# Mutations in a minibinder against a Microscilla SiaC family protein

A methionine projects from a strand of the target, a SiaC family regulatory phosphoprotein domain-containing protein from Microscilla, offering a flexible, nonpolar side chain beside a serine and an asparagine. A helical minibinder of 92 residues lies across this mixed surface. All structures and binding effects described here are computed predictions, not measurements.

Target sequence: MDDLRMKDKEGKSYILFNRHTNLFEIYGEDSEHITAFYQQVKDWLEAYIQVSHKPISVNLQFLQYHSSSYAALLQILQLFNDLYTNKKILIMINWFINCSDMKTMKDVKTIKSKVGVLPLNILKVDKA

Starting binder: MSRRRRERNERRREEIIDEMGRILNEPRDAEAARERILELAREYYALLDEPDEAREAWIENQIQALLAALRQGMSRDEFQREFRGIREELLQ

The two are predicted to dock like this:
Amino acid sequence: MDDLRMKDKEGKSYILFNRHTNLFEIYGEDSEHITAFYQQVKDWLEAYIQVSHKPISVNLQFLQYHSSSYAALLQILQLFNDLYTNKKILIMINWFINCSDMKTMKDVKTIKSKVGVLPLNILKVDKA
Amino acid sequence: MSRRRRERNERRREEIIDEMGRILNEPRDAEAARERILELAREYYALLDEPDEAREAWIENQIQALLAALRQGMSRDEFQREFRGIREELLQ
């Protein structure tokens, strides 16, 4: 299974998969362009389950989260929830959130409640 | 494997988890702490009755995520709470 590498056209957000560590990294400043990644992530995950049942790790971190990103991020996380619940693949999500960013924290907690039983850790950081 | 050896391995694995906790609770160079923690994780997996490389990689990813959060200013109290969850997963 090949690595996955996607960047938006402005280079502000990216999704990476490392096939040796089974780690997805979803990073960036602006998740509006994340909507464009949904189909590629979906297609990649569908190919993944044809050749692997191994656990997946996902790390999410944005320099700035904007509430316009809410729906796109929820859609991508639902792809992982479907694998976890329907394909029984062990998945853990780690979402790094600045502890002082209460607006982002509210959205992320709501997303967590909506993705059901998908394990999602909110890792509180204090990066200045 | 004898019952006595299995019991010694179980005790050593528990000691390793506790040692990881002590190291991560100390103010230290983050890179040196990371290197030592990963070394302990490998020893831990060498002591399992039935090693699972995919699960080992998954656990190491979780440890590395917590170390990254600590480097980014996660409080020590929050770190200890999250590490307890990893410890429980390891002991399963």

The methionine is target M92, met by W58 and Q62 on the binder's third helix. That helix runs from target K54 towards F96 and V125, while the fourth reaches target L123 and K124. Each mutant is made from, and compared with, the best design so far, called the reference.

## R4->L + W58->F + A68->R + E78->D

This mutant's affinity is estimated to be higher than that of the starting design, and it becomes the reference. Binder F58 keeps tryptophan's contacts with target P55, L90 and M92 and adds I56 and I91. Binder R68 retains alanine's contact with target F96, while its long, charged side chain forms a salt bridge with E25 and a hydrogen bond to Q61. Binder position 4 stays outside the interface, and the shorter D78 nearly leaves target K124. F58 and R68 are plausible contributors, but neither is isolated.

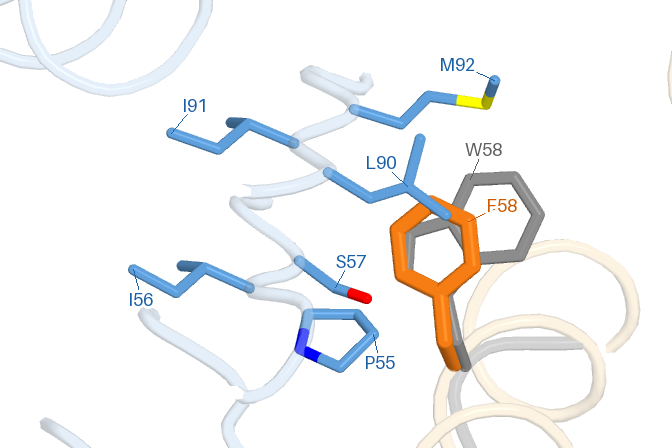
W58->F, with the old side chain gray, the new one orange, and target P55, I56, S57, L90, I91 and M92 blue. In every panel, a dashed line is a polar contact in that particular model; the text follows the consensus of the predictions, so the two can differ.

## Q62->N + Q72->L

With this pair, the binder is predicted to bind much as before, and the reference stands. Binder N62 preserves the amide's hydrogen bonds to target S57 and N94. Binder L72 loses the bond to target Q61 but keeps contact with V125 and a backbone bond to D126. New packing elsewhere may offset losses that include the binder's R68 salt bridge.

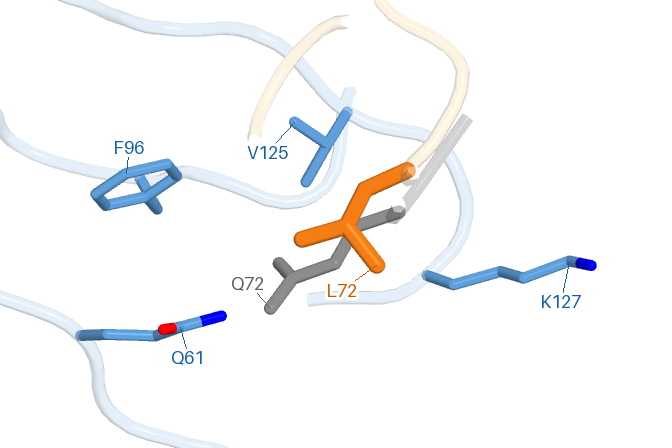
Q72->L beside target Q61, F96, V125 and K127.

## S2->R + Q62->N

Together, these mutations appear binding-neutral in the model and are not kept. Binder position 2 has no lasting target contact either way. Binder N62 again bonds to target S57 and N94 and rests against M92, suggesting that either amide length serves.

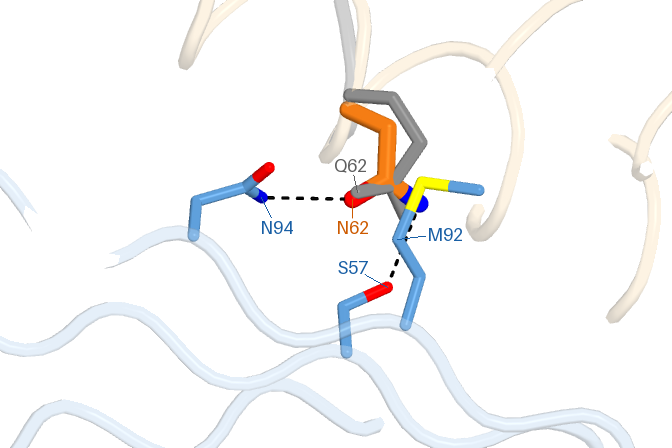
Q62->N with target S57, M92 and N94.

## A57->V + N61->F + Q62->L + L66->Y

For predicted binding, this combination is severely harmful. The binder cannot be placed reliably, so its new contacts are unknown. In the reference, binder N61 and Q62 supply hydrogen bonds to target S57, N94 and the T21 backbone. Phenylalanine and leucine side chains cannot form these, a likely part of the cost.

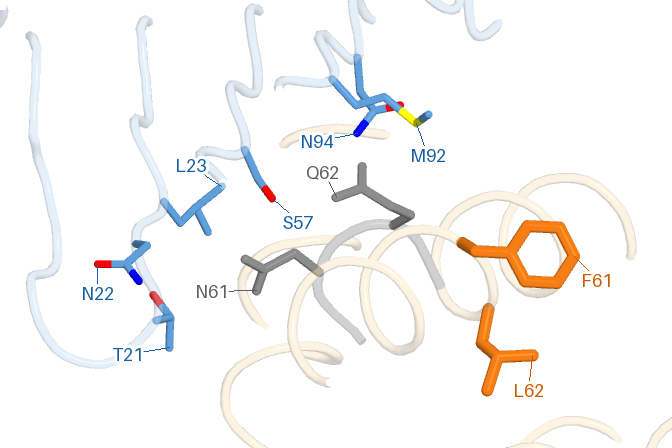
N61->F + Q62->L laid onto the reference pose, near target T21, S57, M92 and N94.

## R68->K + E82->D

This mutant's estimated affinity is close to that of the reference, which is retained. Binder K68 still lies against target F96 but lacks arginine's links to E25 and Q61, and binder D82 largely withdraws from target L123. The salt bridge therefore seems dispensable here.

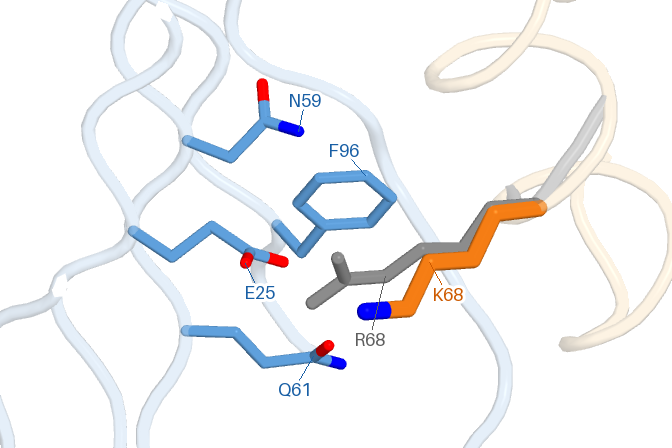
R68->K with target E25, N59, Q61 and F96.

## F58->K + L66->Q + R68->P + D78->E

With these mutations, the binder is expected to bind far less avidly, and no dependable arrangement emerges. Lysine puts a charge where binder F58 met a nonpolar patch, and glutamine replaces a leucine that touched target L123. Proline may also distort the third helix, since it cannot donate a backbone hydrogen bond.

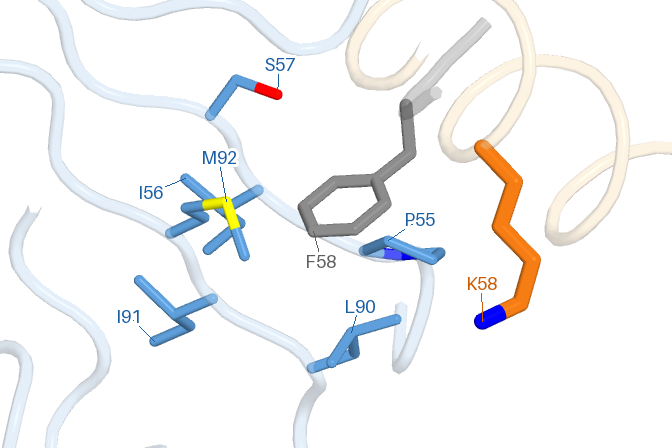
F58->K laid onto the reference pose, among target P55, I56, L90, I91 and M92.

## Q72->L + D78->Q

As a pair, these mutations appear to leave computed binding unchanged and are not adopted. Binder L72 again gives up the hydrogen bond to target Q61. Binder Q78 bonds to the backbone of target I122 and K124, where aspartate only grazed K124, so gain and loss may cancel.

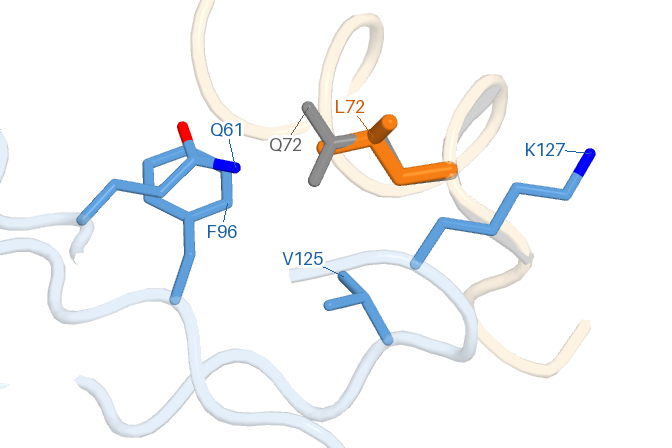
Q72->L near target Q61, F96, V125 and K127.

## S2->R + R13->Q

For predicted binding, this pair is beneficial, and both mutations enter the reference. Neither position, in the binder's first helix, contacts the target steadily before or after. Elsewhere, binder N61 gains contact with target L23, and binder E89 gains a hydrogen bond to target Y84 and contact with target L90. The contacts do not explain how the mutations bring this about.

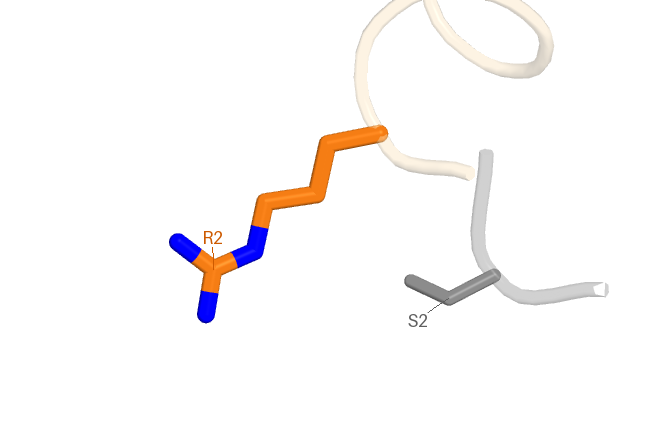
S2->R, with the old binder laid onto the new pose and no target residue close enough to draw.

## N61->D + A65->I

This mutant's affinity is estimated to be lower than the new reference's. Binder I65 extends alanine's contact with target N94 to N59 and F96, but binder D61 loses the hydrogen bonds to target T21 and S57. Aspartate lacks asparagine's donor group, which may matter more than the added packing, although crowding by isoleucine is also possible.

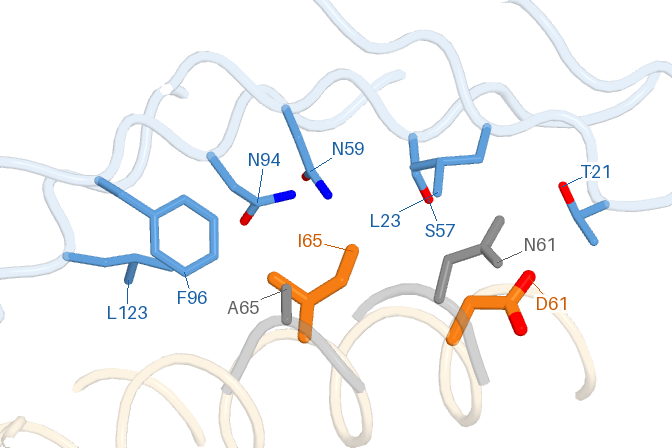
N61->D + A65->I with target T21, S57, N59, N94 and F96.

## Q62->S + A65->I + R68->L + A69->I

With this set, the modelled binder may well bind far less avidly. Binder S62 loses the bonds to target S57 and N94, and binder L68 only brushes target F96. Both isoleucines reach target N121 and L123, but the binder shifts and its N61 releases target T21. Larger side chains at the two alanine positions may displace the helix.

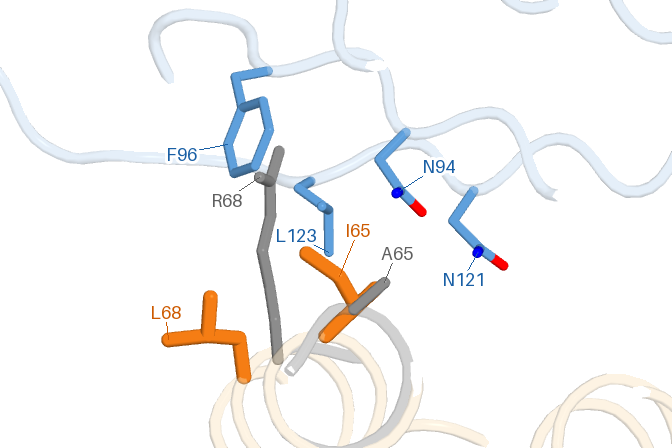
A65->I + R68->L near target N94, F96, N121 and L123, with the old binder laid onto the new pose.

## F58->I + Q62->M + M74->Y + E89->V

Collectively, these mutations appear to disfavor predicted binding strongly, and the binder's placement becomes uncertain. They remove the ring at binder position 58, the amide at 62, a methionine touching target L123 and the glutamate bonded to target Y84. Any of these losses could contribute.

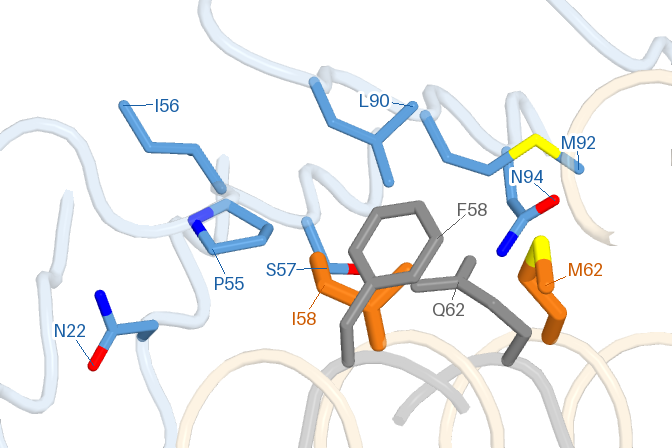
F58->I + Q62->M with target P55, S57, L90, M92 and N94.

## F58->W + N61->F + R68->H + Q72->F

For computed binding, this combination is harmful. Binder F61 trades asparagine's hydrogen bonds for contact with target P55, I56, S57 and M92, while binder W58 leaves target P55 and I56 and reaches P119. The two rings may compete for one patch. The binder shifts and its Q62 loses its hydrogen bonds, although H68 and F72 still touch target F96 and V125, respectively.

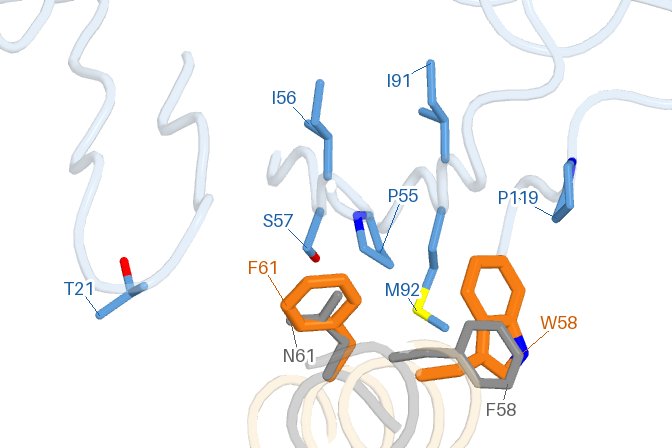
F58->W + N61->F near target P55, I56, M92 and P119, with the old binder laid onto the new pose.

## F58->A + Q62->F + Q72->Y + L90->I

This mutant's estimated affinity falls far below the reference's. The binder docks differently: its A58 moves to target N22, and its F62 takes over target P55, L90, I91 and M92, giving up the bond to N94. Refilling this patch from another helical turn apparently does not replace the original arrangement.

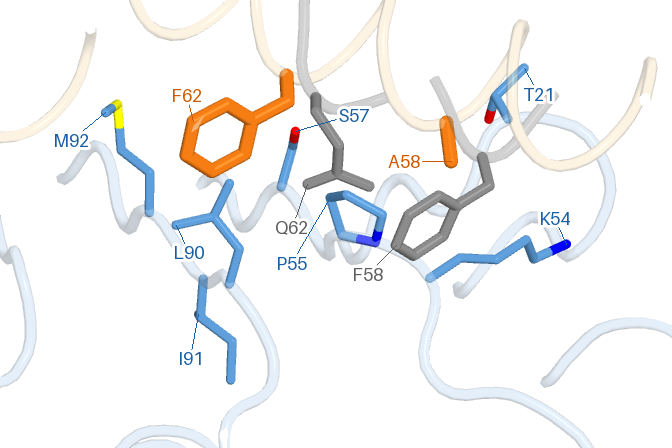
F58->A + Q62->F near target P55, S57, L90 and M92, with the old binder laid onto the new pose.

## A54->P + F58->Y + A69->K + L90->K

With these mutations, the binder is predicted to bind much less avidly and has no trustworthy placement. Proline may disturb the third helix, tyrosine adds a hydroxyl to a ring that met nonpolar residues, and lysine may not fit where binder A69 faced target F96 and L123.

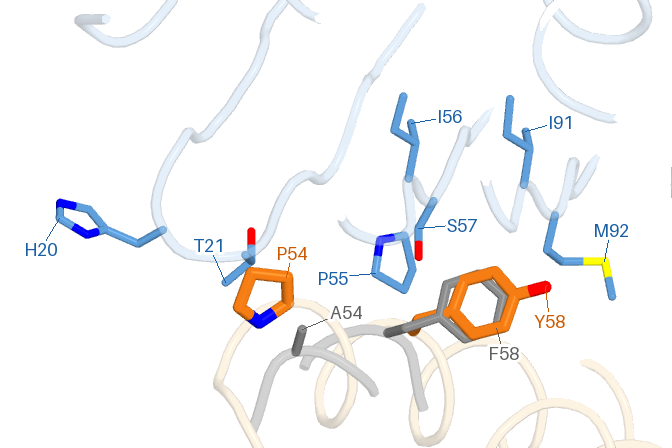
A54->P + F58->Y with target H20, T21, P55, I56 and M92.

## R55->M + R68->Y + A69->I + L90->A

Taken together, these mutations appear to weaken modelled binding greatly. Binder M55 gains contact with target P55, and binder Y68 keeps target Q61 and F96 without the salt bridge. Binder I69, however, loses target F96, and the shifted helix gives up its A65 and L66 contacts. Bulk at position 69 is again a suspect.

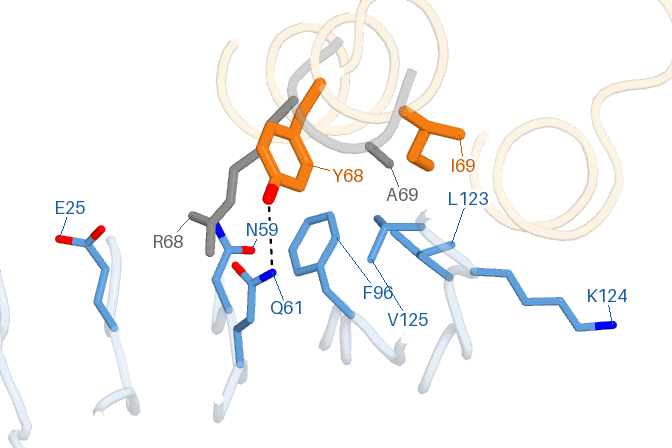
R68->Y + A69->I with target E25, Q61, F96, L123 and V125.

## Q62->M + L66->F + A69->L + E89->A

For expected binding, this set is very damaging. Binder M62 touches target M92 without the amide's hydrogen bonds, binder L69 keeps only target L123, and binder F66 and A89 make no lasting contact. The binder shifts and its N61, R68 and Q72 lose polar links, suggesting a poor fit along the helix.

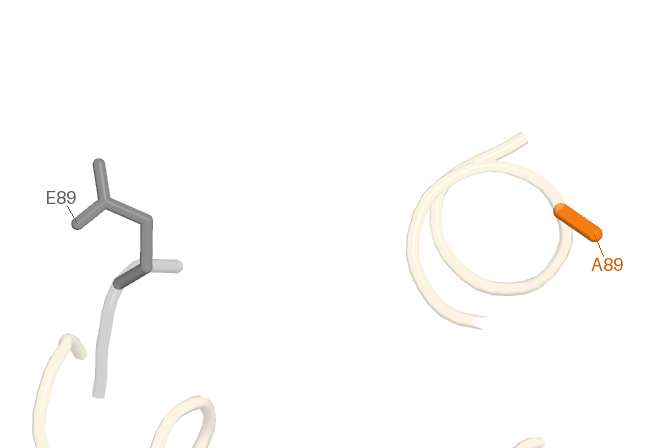
E89->A, with the old binder laid onto the new pose and no target residue close enough to draw.

## R68->S + I86->Y

This mutant's affinity is estimated to be lower than the reference's. Binder Y86 adds hydrogen bonds to target N94 and N121, where isoleucine only skimmed M92, but binder E89 loses its bond to target Y84. Binder S68 keeps only target F96. Since lysine loses the same polar links without evident cost, the cause may be serine's short side chain or disruption by the tyrosine.

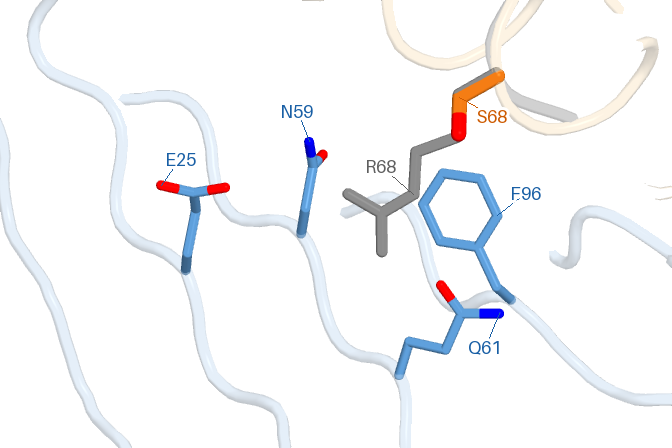
R68->S with target E25, N59, Q61 and F96.

## E89->D + L90->I

With this pair, the binder is expected to bind less avidly. Binder E89 bonds to target Y84 and lies against target L90, M92 and P119, whereas D89 scarcely reaches M92. Binder position 90 has little contact either way, so the shortened acid is the likelier cause.

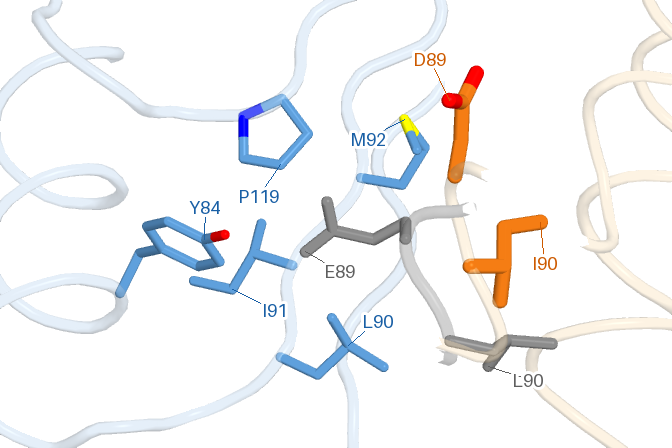
E89->D + L90->I with target Y84, L90, I91, M92 and P119.

## The final design and the target's preferences

The best design carries S2->R + R4->L + R13->Q + W58->F + A68->R + E78->D. It is predicted to bind better than the starting design, through a confidently modelled interface.

Final sequence: MRRLRRERNERRQEEIIDEMGRILNEPRDAEAARERILELAREYYALLDEPDEAREAFIENQIQALLRALRQGMSRDDFQREFRGIREELLQ

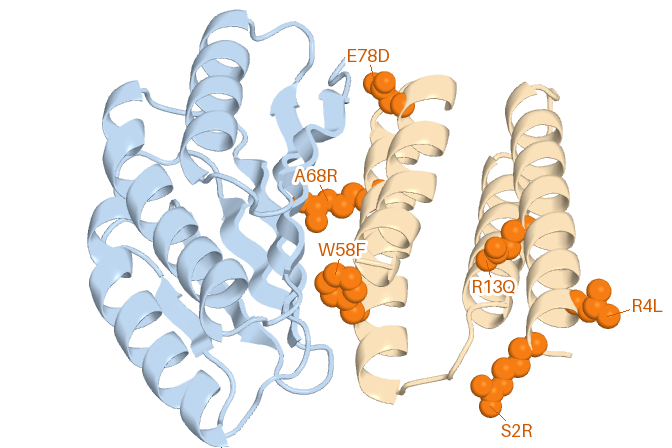
The final complex, with the target pale blue, the binder pale orange, and side chains that differ from the start as orange spheres.

The predictions favor a third helix that combines nonpolar packing with hydrogen bonds, although the role of each position is inferred from grouped mutations. Phenylalanine suits binder position 58, against target P55, I56, L90, I91 and M92. Asparagine at binder 61 and either amide at 62 engage target T21, S57 and N94. Alanines at binder 65 and 69, with leucine at 66, fit against target N94, F96 and L123. Arginine or lysine serves at binder 68, beside target F96, and glutamine or leucine at 72, beside target V125. On the fourth helix, glutamate at 89 has the reach to meet target Y84.

The predictions disfavor mutants that replace the amides at binder 61 and 62 with other chemistry, enlarge the alanines at 65 and 69, remove the ring at 58, shorten residue 89 or put proline in the third helix. New local contacts seem to be worth little when the helix shifts and surrenders its existing hydrogen bonds.